# Fitting a nanobody to a helical face of a HEPN domain protein

This site asks a binder to cover hydrophobic side chains while accommodating the lysines and glutamates among them. It lies on a mostly helical face of a HEPN domain-containing protein from Rhodobacterales. Every structure and ranking here comes from computer prediction, with nothing measured at the bench.

Target sequence: MALNRELLAAHAAKDGAKIAHIYKQAGENALEAGQVDTACFYFTHAYVFALESNCEELGQIHAILKKYGREE

Starting nanobody: QVKLEESGGGLVQAGGSLRLSCAASGSVSSILLMGWFRQAPGKEREFVADIIWRRGITYYADSVKGRFTIYRDNYKNTVYLQMNSLKPEDTAVYYCNAVESGSLTEYWGQGTQVTVSS

Predicted complex (target, then binder):
């Protein structure tokens, strides 16, 4: 799947919080499609960028990954 | 703000069944996930099952697969947990949980006690 233009722009701007948000939205979209493995892939990326940016959503992303057995 | 109200807990003998209910009210338009966690005395809260609200797709902890079924009522913003073949190790307080789309904010009910006697 090709990265959307918004994600490319966020990477170019080195805006980690926005990158985390975009990956989080991709994770939610994959969940809505019933694709839990794909969702967790995106949420893991969101988690990494949220950690680096100290985003407010960090705990919530972690909780989803833990629920589905992808984080401790 | 979402409020969650659980019901259906109680005392049941091993091998028996119970059905838990959780009704969501308030700002319910953006619920992504609803489901159940449980916590036995002295243990950490653990995931039981959830449902992806819009599609009805379910996910279960390994310990309950084949015995528990989660399902929803589209009209009432209500999720149910049918618990069959209950075992003493299923004894816990069961908490309803909802996750909001976008923010991923979690909402929790107050819990309902399930006690499975030998």
């Amino acid at each position: 799947m090709a990265l959307n233009r918004e994600l490319l722009a966020a990477h170019a701007a080195k805006d980690g919080a926005k990158i985390a948000h975009i990956y989080k939205q991709a994770g939610e979209n994959a969940l809505e499609a019933g694709q839990v493995d794909t969702a967790c892939f995106y949420f893991t990326h969101a988690y990494v960028f949220a950690l680096e940016s100290n985003c407010e959503e960090l705990g919530q992303i972690h909780a989803i990954l833990k629920k589905y057995g992808r984080e401790e | 703000q979402v409020k969650l109200e659980e019901s259906g807990g109680g005392l049941v003998q091993a091998g028996g069944s119970l059905r838990l209910s959780c009704a969501a009210s308030g700002s319910v338009s953006s619920i992504l996930l609803m489901g159940w966690f449980r916590q036995a005395p002295g243990k950490e809260r653990e995931f039981v099952a959830d449902i992806i609200w819009r599609r009805g797709i379910t996910y279960y902890a390994d310990s309950v697969k084949g015995r528990f079924t989660i399902y929803r009522d589209n009209y009432k913003n209500t999720v149910y947990l049918q618990m069959n073949s209950l075992k003493p190790e299923d004894t816990a307080v069961y908490y309803c949980n909802a996750v909001e789309s976008g923010s991923l904010t979690e909402y929790w009910g107050q819990g309902t006690q399930v006690t499975v006697s030998s």

Numbering runs sequentially along each chain, without an antibody scheme. At the start, the binder's CDR1 meets target Glu32, and its CDR2 and framework residues Phe37 and Phe47 gather around target Lys67. CDR3 lies across target Lys24, Glu28, Gln60 and Ile64. All swaps are in the binder, and each mutant is built on and compared with the reference, the best design so far.

## 1. Positions 101 and 102

Swapping serine 101 to tyrosine and glycine 102 to lysine ranks far worse. In the reference, Ser101 hydrogen-bonds to target Glu28, and the Gly102 backbone to Lys24 and Glu28. The mutant has no reliable placement, so crowding of this CDR3 segment is only a guess.

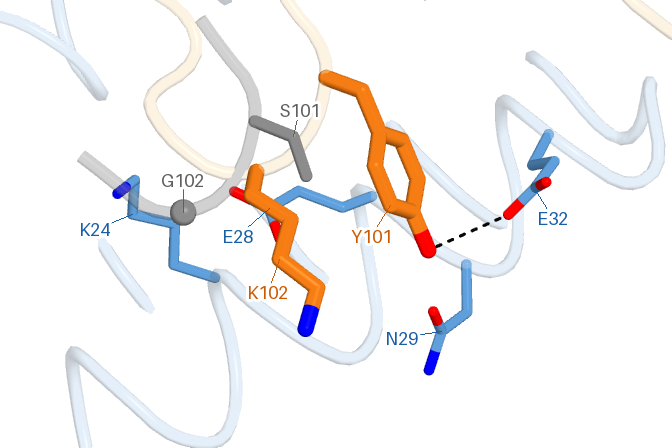
Serine 101 to tyrosine and glycine 102 to lysine, with old side chains gray, new ones orange, and target Lys24, Glu28, Asn29 and Glu32 blue. The close-ups each come from a single predicted structure, whose polar contacts are dashed; the discussion ignores those that don't recur across predictions.

## 2. Positions 52 and 104

With isoleucine 52 to valine and leucine 104 to arginine, predicted binding is far weaker. Ile52 in CDR2 rests on target Leu31, while Leu104 in CDR3 nestles among Lys24, Glu28, Gln60 and Ile64. The new arrangement is uncertain, but both swaps plausibly sacrifice nonpolar contact.

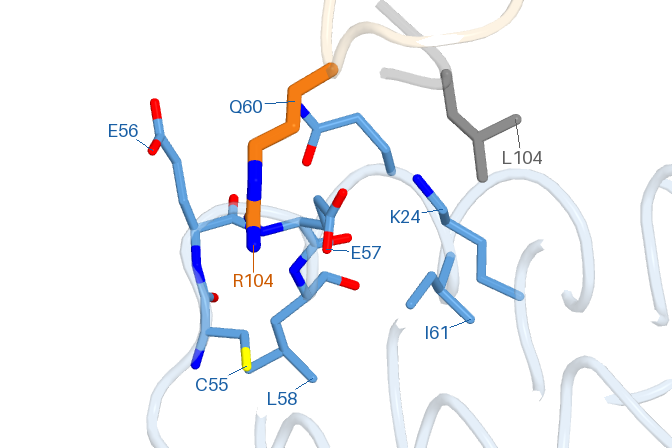
Leucine 104 to arginine, overlaid on the reference pose near target Lys24, Glu57 and Gln60.

## 3. Positions 33 and 102

Leucine 33 to isoleucine with glycine 102 to tyrosine ranks far worse. Leu33 in CDR1 only grazes target Leu31, Lys67 and Tyr68, whereas Gly102 supplies backbone hydrogen bonds. No dependable complex emerges, and either the altered branching or the added ring could be responsible.

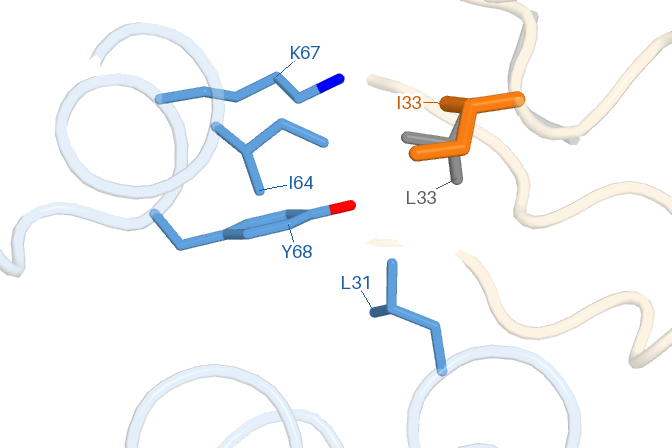
Leucine 33 to isoleucine, overlaid on the reference pose near target Leu31, Lys67 and Tyr68.

## 4. Positions 59 and 104

Changing tyrosine 59 to glutamate and leucine 104 to serine greatly weakens predicted binding. Tyr59 in CDR2 lies against target Val36 and Tyr68, and Leu104 reaches Ile64. The mutant's contacts are unresolved, but smaller polar side chains probably cover both patches poorly.

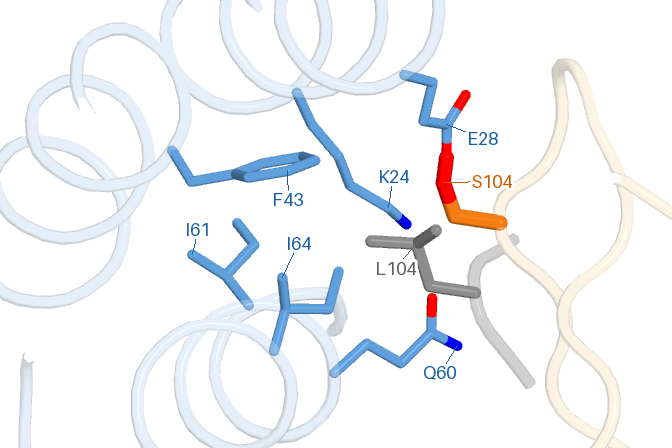
Leucine 104 to serine among target Lys24, Glu28, Gln60 and Ile64.

## 5. Position 33

On its own, leucine 33 to glutamate ranks far worse. The leucine's light contact with target Leu31, Lys67 and Tyr68 evidently does not make it dispensable. Burying a carboxylate may cost more than the nearby lysine repays, though there is no trustworthy pose to check.

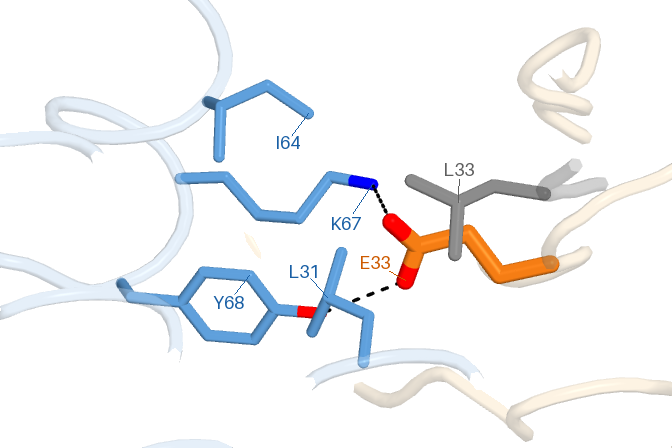
Leucine 33 to glutamate beside target Leu31, Ile64, Lys67 and Tyr68.

## 6. Positions 50 and 54

Aspartate 50 to phenylalanine plus arginine 54 to histidine gives much weaker predicted binding. In CDR2, Asp50 forms a salt bridge with target Lys67 and a hydrogen bond with Tyr68, while Arg54 pairs with Glu32. Losing these charge pairs may be why the mutant finds no convincing position.

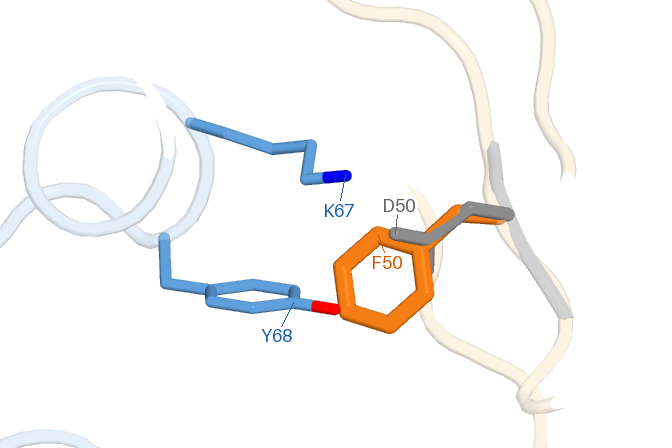
Aspartate 50 to phenylalanine, overlaid on the reference pose by target Lys67 and Tyr68.

## 7. Position 104

The single swap of leucine 104 to isoleucine ranks far worse. Size and hydrophobicity are preserved, yet the complex becomes uncertain. This suggests that the space among target Lys24, Glu28, Gln60 and Ile64, or the binder loop itself, is sensitive to where the side chain branches.

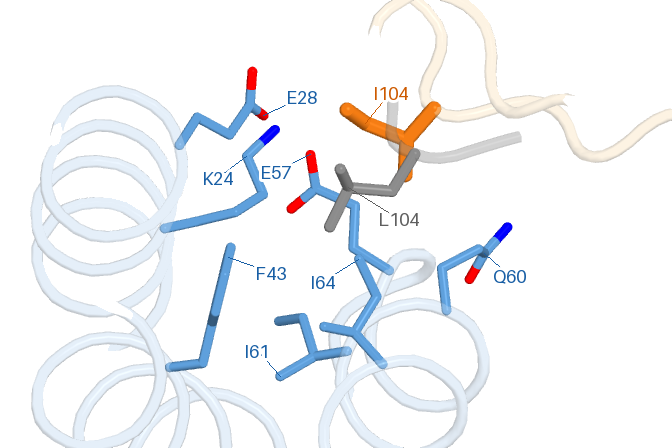
Leucine 104 to isoleucine, overlaid on the reference pose among target Lys24, Glu28, Gln60 and Ile64.

## 8. Positions 101 and 103

Serine 101 to arginine with serine 103 to threonine ranks better and becomes the reference. Position 101 trades its hydrogen bond to target Glu28 for a salt bridge with Glu32. Thr103, like the serine, only brushes target Lys24 and Gln60, and a faint contact with Glu57 disappears. Arginine's reach and charge offer the likelier explanation, but neither swap is tested alone.

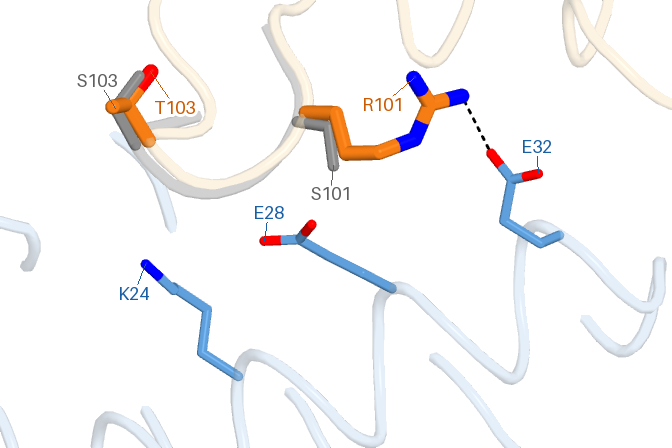
Serine 101 to arginine and serine 103 to threonine, with target Lys24, Glu28 and Glu32.

## 9. Positions 59 and 103

After swapping tyrosine 59 to tryptophan and threonine 103 to serine, predicted binding is far weaker. The larger ring may not fit where Tyr59 meets target Val36 and Tyr68. However, the mutant cannot be placed reliably, and losing the peripheral Thr103 could also matter.

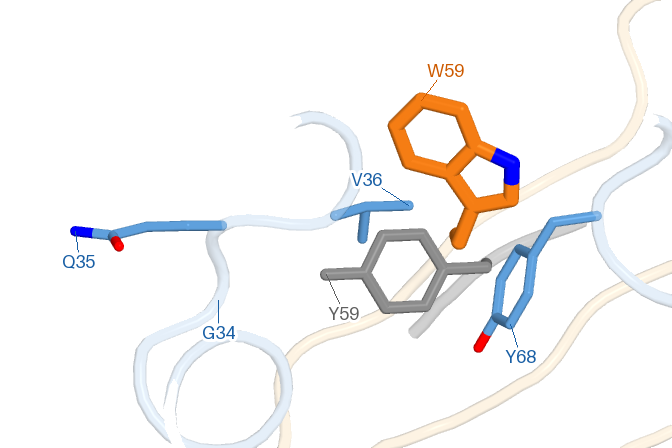
Tyrosine 59 to tryptophan near target Gly34, Val36 and Tyr68.

## 10. Position 106

Glutamate 106 to methionine ranks far worse. Glu106 in CDR3 makes only glancing contact with target Ala63, and the methionine's partners cannot be assigned. The contacts do not explain so large a loss.

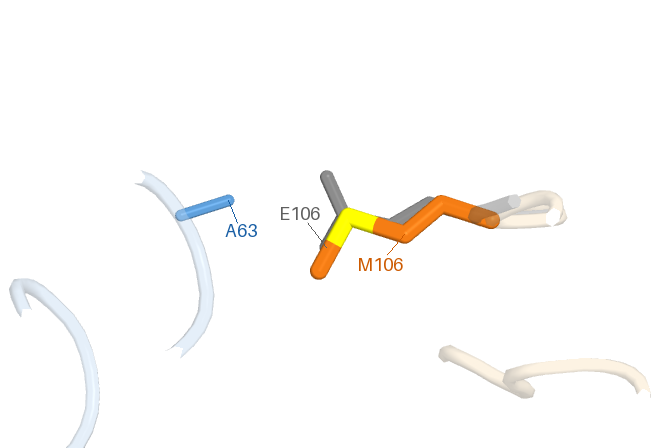
Glutamate 106 to methionine, overlaid on the reference pose beside target Ala63.

## 11. Positions 50 and 104

Combining aspartate 50 to arginine with leucine 104 to asparagine sharply weakens predicted binding. No credible pose results. In the reference geometry, arginine would confront target Lys67 with a like charge, and asparagine would put a polar amide where leucine meets Lys24, Glu28, Gln60 and Ile61.

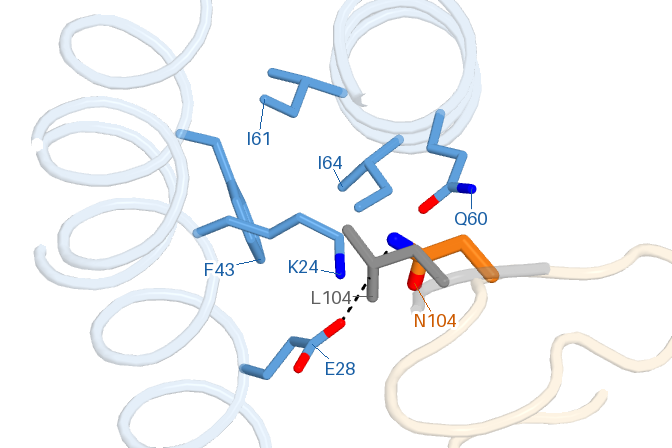
Leucine 104 to asparagine among target Lys24, Glu28, Gln60 and Ile61.

## 12. Positions 99 and 102

The mutant carrying valine 99 to histidine and glycine 102 to glutamine ranks worse. Val99 in CDR3 skims target Ile64 and Lys67, whereas His99 sits firmly against Ile64. Gln102 keeps the backbone hydrogen bonds to target Lys24 and Glu28. These contacts leave the decline unexplained, though loop strain or burial of a polar ring might contribute.

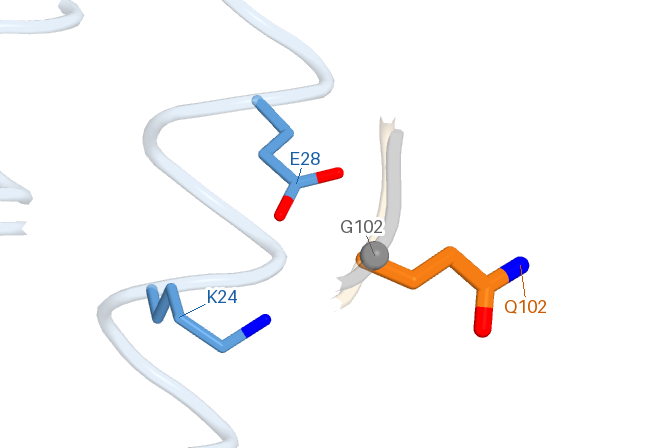
Glycine 102 to glutamine beside target Lys24 and Glu28.

## 13. Positions 50 and 54

Aspartate 50 to threonine together with arginine 54 to tyrosine ranks far worse. In this reference, Arg54 hardly reaches target Glu32, while Asp50 still bonds to Lys67 and Tyr68. The missing carboxylate is therefore the main suspect, although the mutant's geometry is unclear.

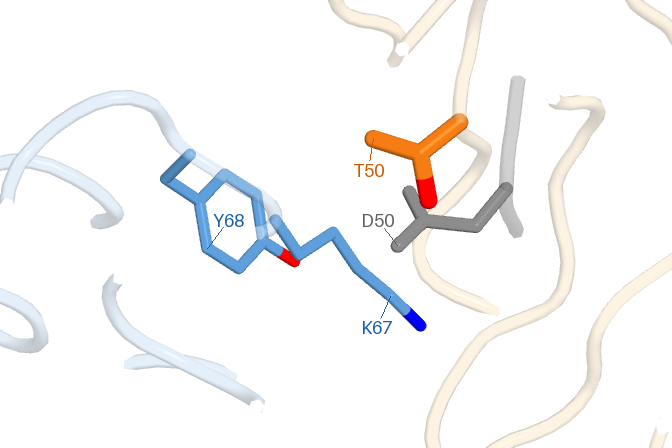
Aspartate 50 to threonine beside target Lys67 and Tyr68.

## 14. Positions 32 and 54

With leucine 32 to alanine and arginine 54 to serine, predicted binding is much weaker. Binder Leu32 leans on target Glu32, which Arg54 touches lightly. Shortening both may uncover this part of the helix, but no firm pose confirms it.

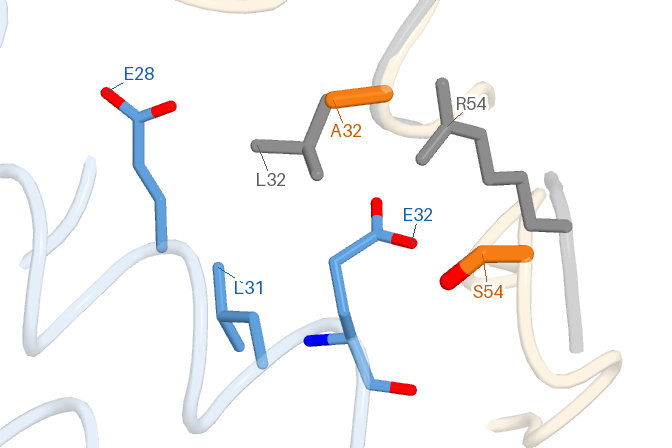
Leucine 32 to alanine and arginine 54 to serine, overlaid on the reference pose near target Glu28, Leu31 and Glu32.

## 15. Positions 104 and 106

Swapping leucine 104 to isoleucine and glutamate 106 to arginine ranks far worse. Leucine's fit against target Lys24, Glu28, Gln60 and Ile61 gives way to an ill-defined complex. Isoleucine alone does similar damage in mutant 7, so little can be concluded about arginine near target Ala63.

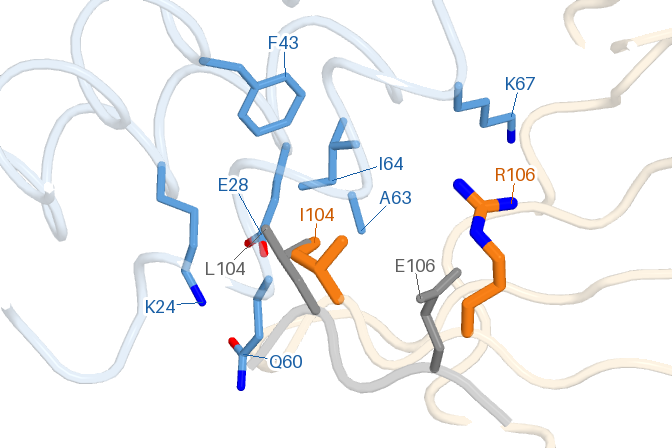
Leucine 104 to isoleucine and glutamate 106 to arginine, with target Lys24, Gln60, Ala63 and Ile64.

## 16. Position 99

Valine 99 to leucine strengthens predicted binding, and this mutant is the new reference. Where valine scarcely reaches target Ile64, leucine packs against it. The extra carbon plausibly closes a hydrophobic gap without histidine's polarity. Binder Ile52 also shifts from target Leu31 to Glu32.

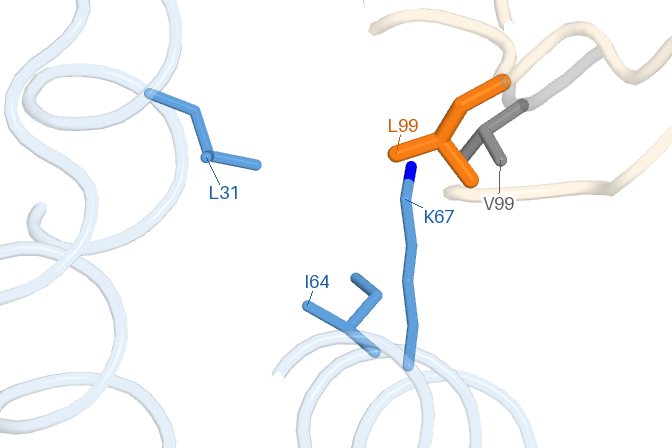
Valine 99 to leucine near target Leu31, Ile64 and Lys67.

## 17. Positions 99 and 104

Leucine 99 to valine with leucine 104 to lysine ranks far worse. Both leucines contact target Ile64 in the reference. The mutant undoes the previous swap and probably brings positive charge near target Lys24, though its placement is doubtful.

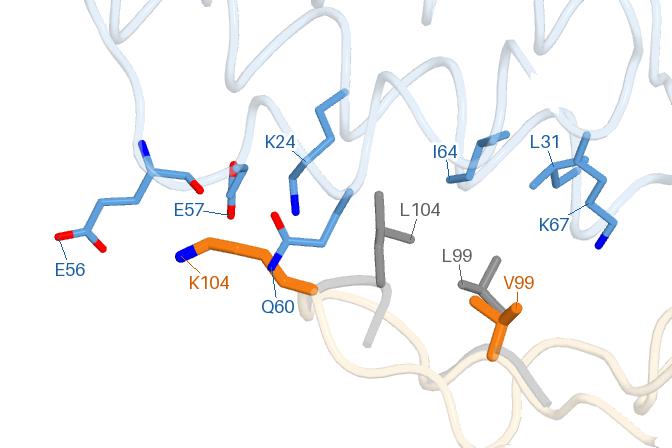
Leucine 99 to valine and leucine 104 to lysine, overlaid on the reference pose near target Lys24, Gln60 and Ile64.

## 18. Positions 33 and 104

Changing leucine 33 to threonine and leucine 104 to glutamate makes predicted binding far weaker. Thr33 gains a hydrogen bond to target Lys67, but Glu104 leaves the leucine's site and lies against the like charges of target Glu56 and Glu57. Binder Gly102 loses its bond to target Lys24. Repulsion and lost packing may outweigh the gains, which include binder Ile52 meeting target Leu31 and binder Arg101 hydrogen-bonding to target Asn29.

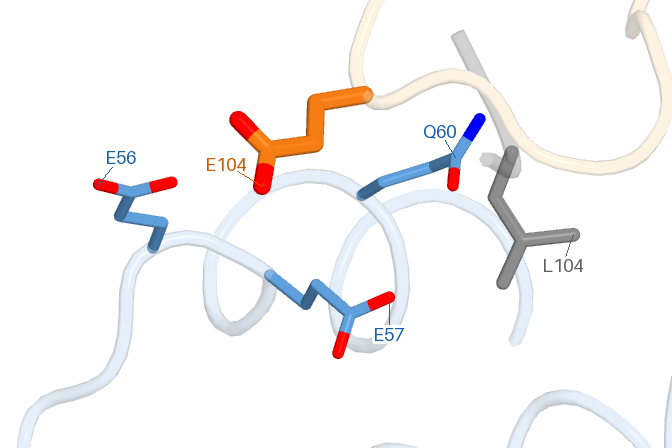
Leucine 104 to glutamate near target Glu56, Glu57 and Gln60, with the reference binder overlaid on the new pose.

## 19. Positions 57 and 106

Isoleucine 57 to phenylalanine with glutamate 106 to methionine ranks better, and both swaps are kept. In CDR2, Phe57 extends isoleucine's contact with target Gly34 to Ala33. Met106 lies against target Ala63 and Ile64, where glutamate only grazes Ala63, and binder Ile52 regains target Leu31. Broader nonpolar coverage may explain the gain. Yet Met106 alone ranks far worse in mutant 10, so its effect may depend on Leu99 or Phe57.

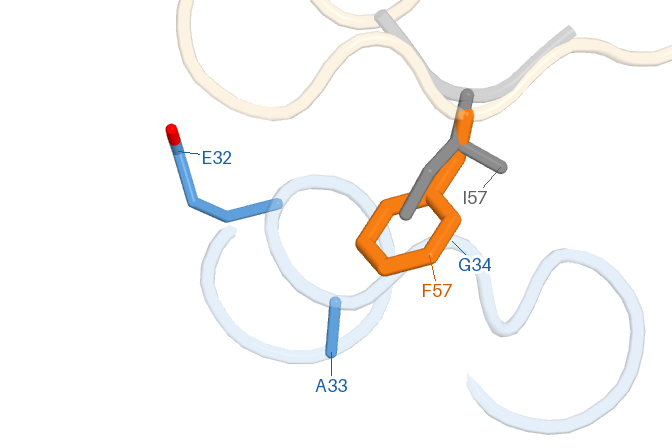
Isoleucine 57 to phenylalanine beside target Glu32, Ala33 and Gly34.

## The resulting design and what the target favors

Mutant 19 is the best overall and ranks far better than the start. It carries Phe57, Leu99, Arg101, Thr103 and Met106, and its confidently predicted interface also includes a salt bridge from framework Glu44 to target Lys66.

Final nanobody: QVKLEESGGGLVQAGGSLRLSCAASGSVSSILLMGWFRQAPGKEREFVADIIWRRGFTYYADSVKGRFTIYRDNYKNTVYLQMNSLKPEDTAVYYCNALERGTLTMYWGQGTQVTVSS

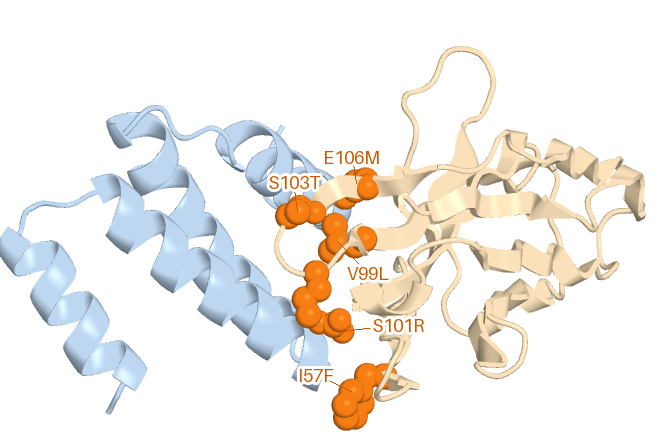
The final complex, with the target pale blue, the binder pale orange and side chains that differ from the start as orange spheres.

The predictions favor closely fitted hydrophobic side chains around target Ile64. Single swaps support leucine at binder positions 99 and 104, as well as leucine over glutamate at 33. Met106 is favored only in the design that also has Leu99 and Phe57. Elsewhere, binder Leu32 and Ile52 cover target Leu31 and Glu32, the Phe57 ring covers Ala33 and Gly34, and Tyr59 covers Val36 and Tyr68.

The preferred designs also match the target's polar groups: binder Asp50 pairs with target Lys67 and Tyr68, Arg101 with Glu32, and the Gly102 backbone with Lys24 and Glu28. The evidence for these positions comes from paired swaps, so it is less direct.

The predictions argue against charged, polar or beta-branched residues at 104 and, more tentatively, against removing the acid at 50 or adding bulk at 102. Lightly touching positions such as 33 and 106 also deserve care, since a single swap there can greatly weaken predicted binding.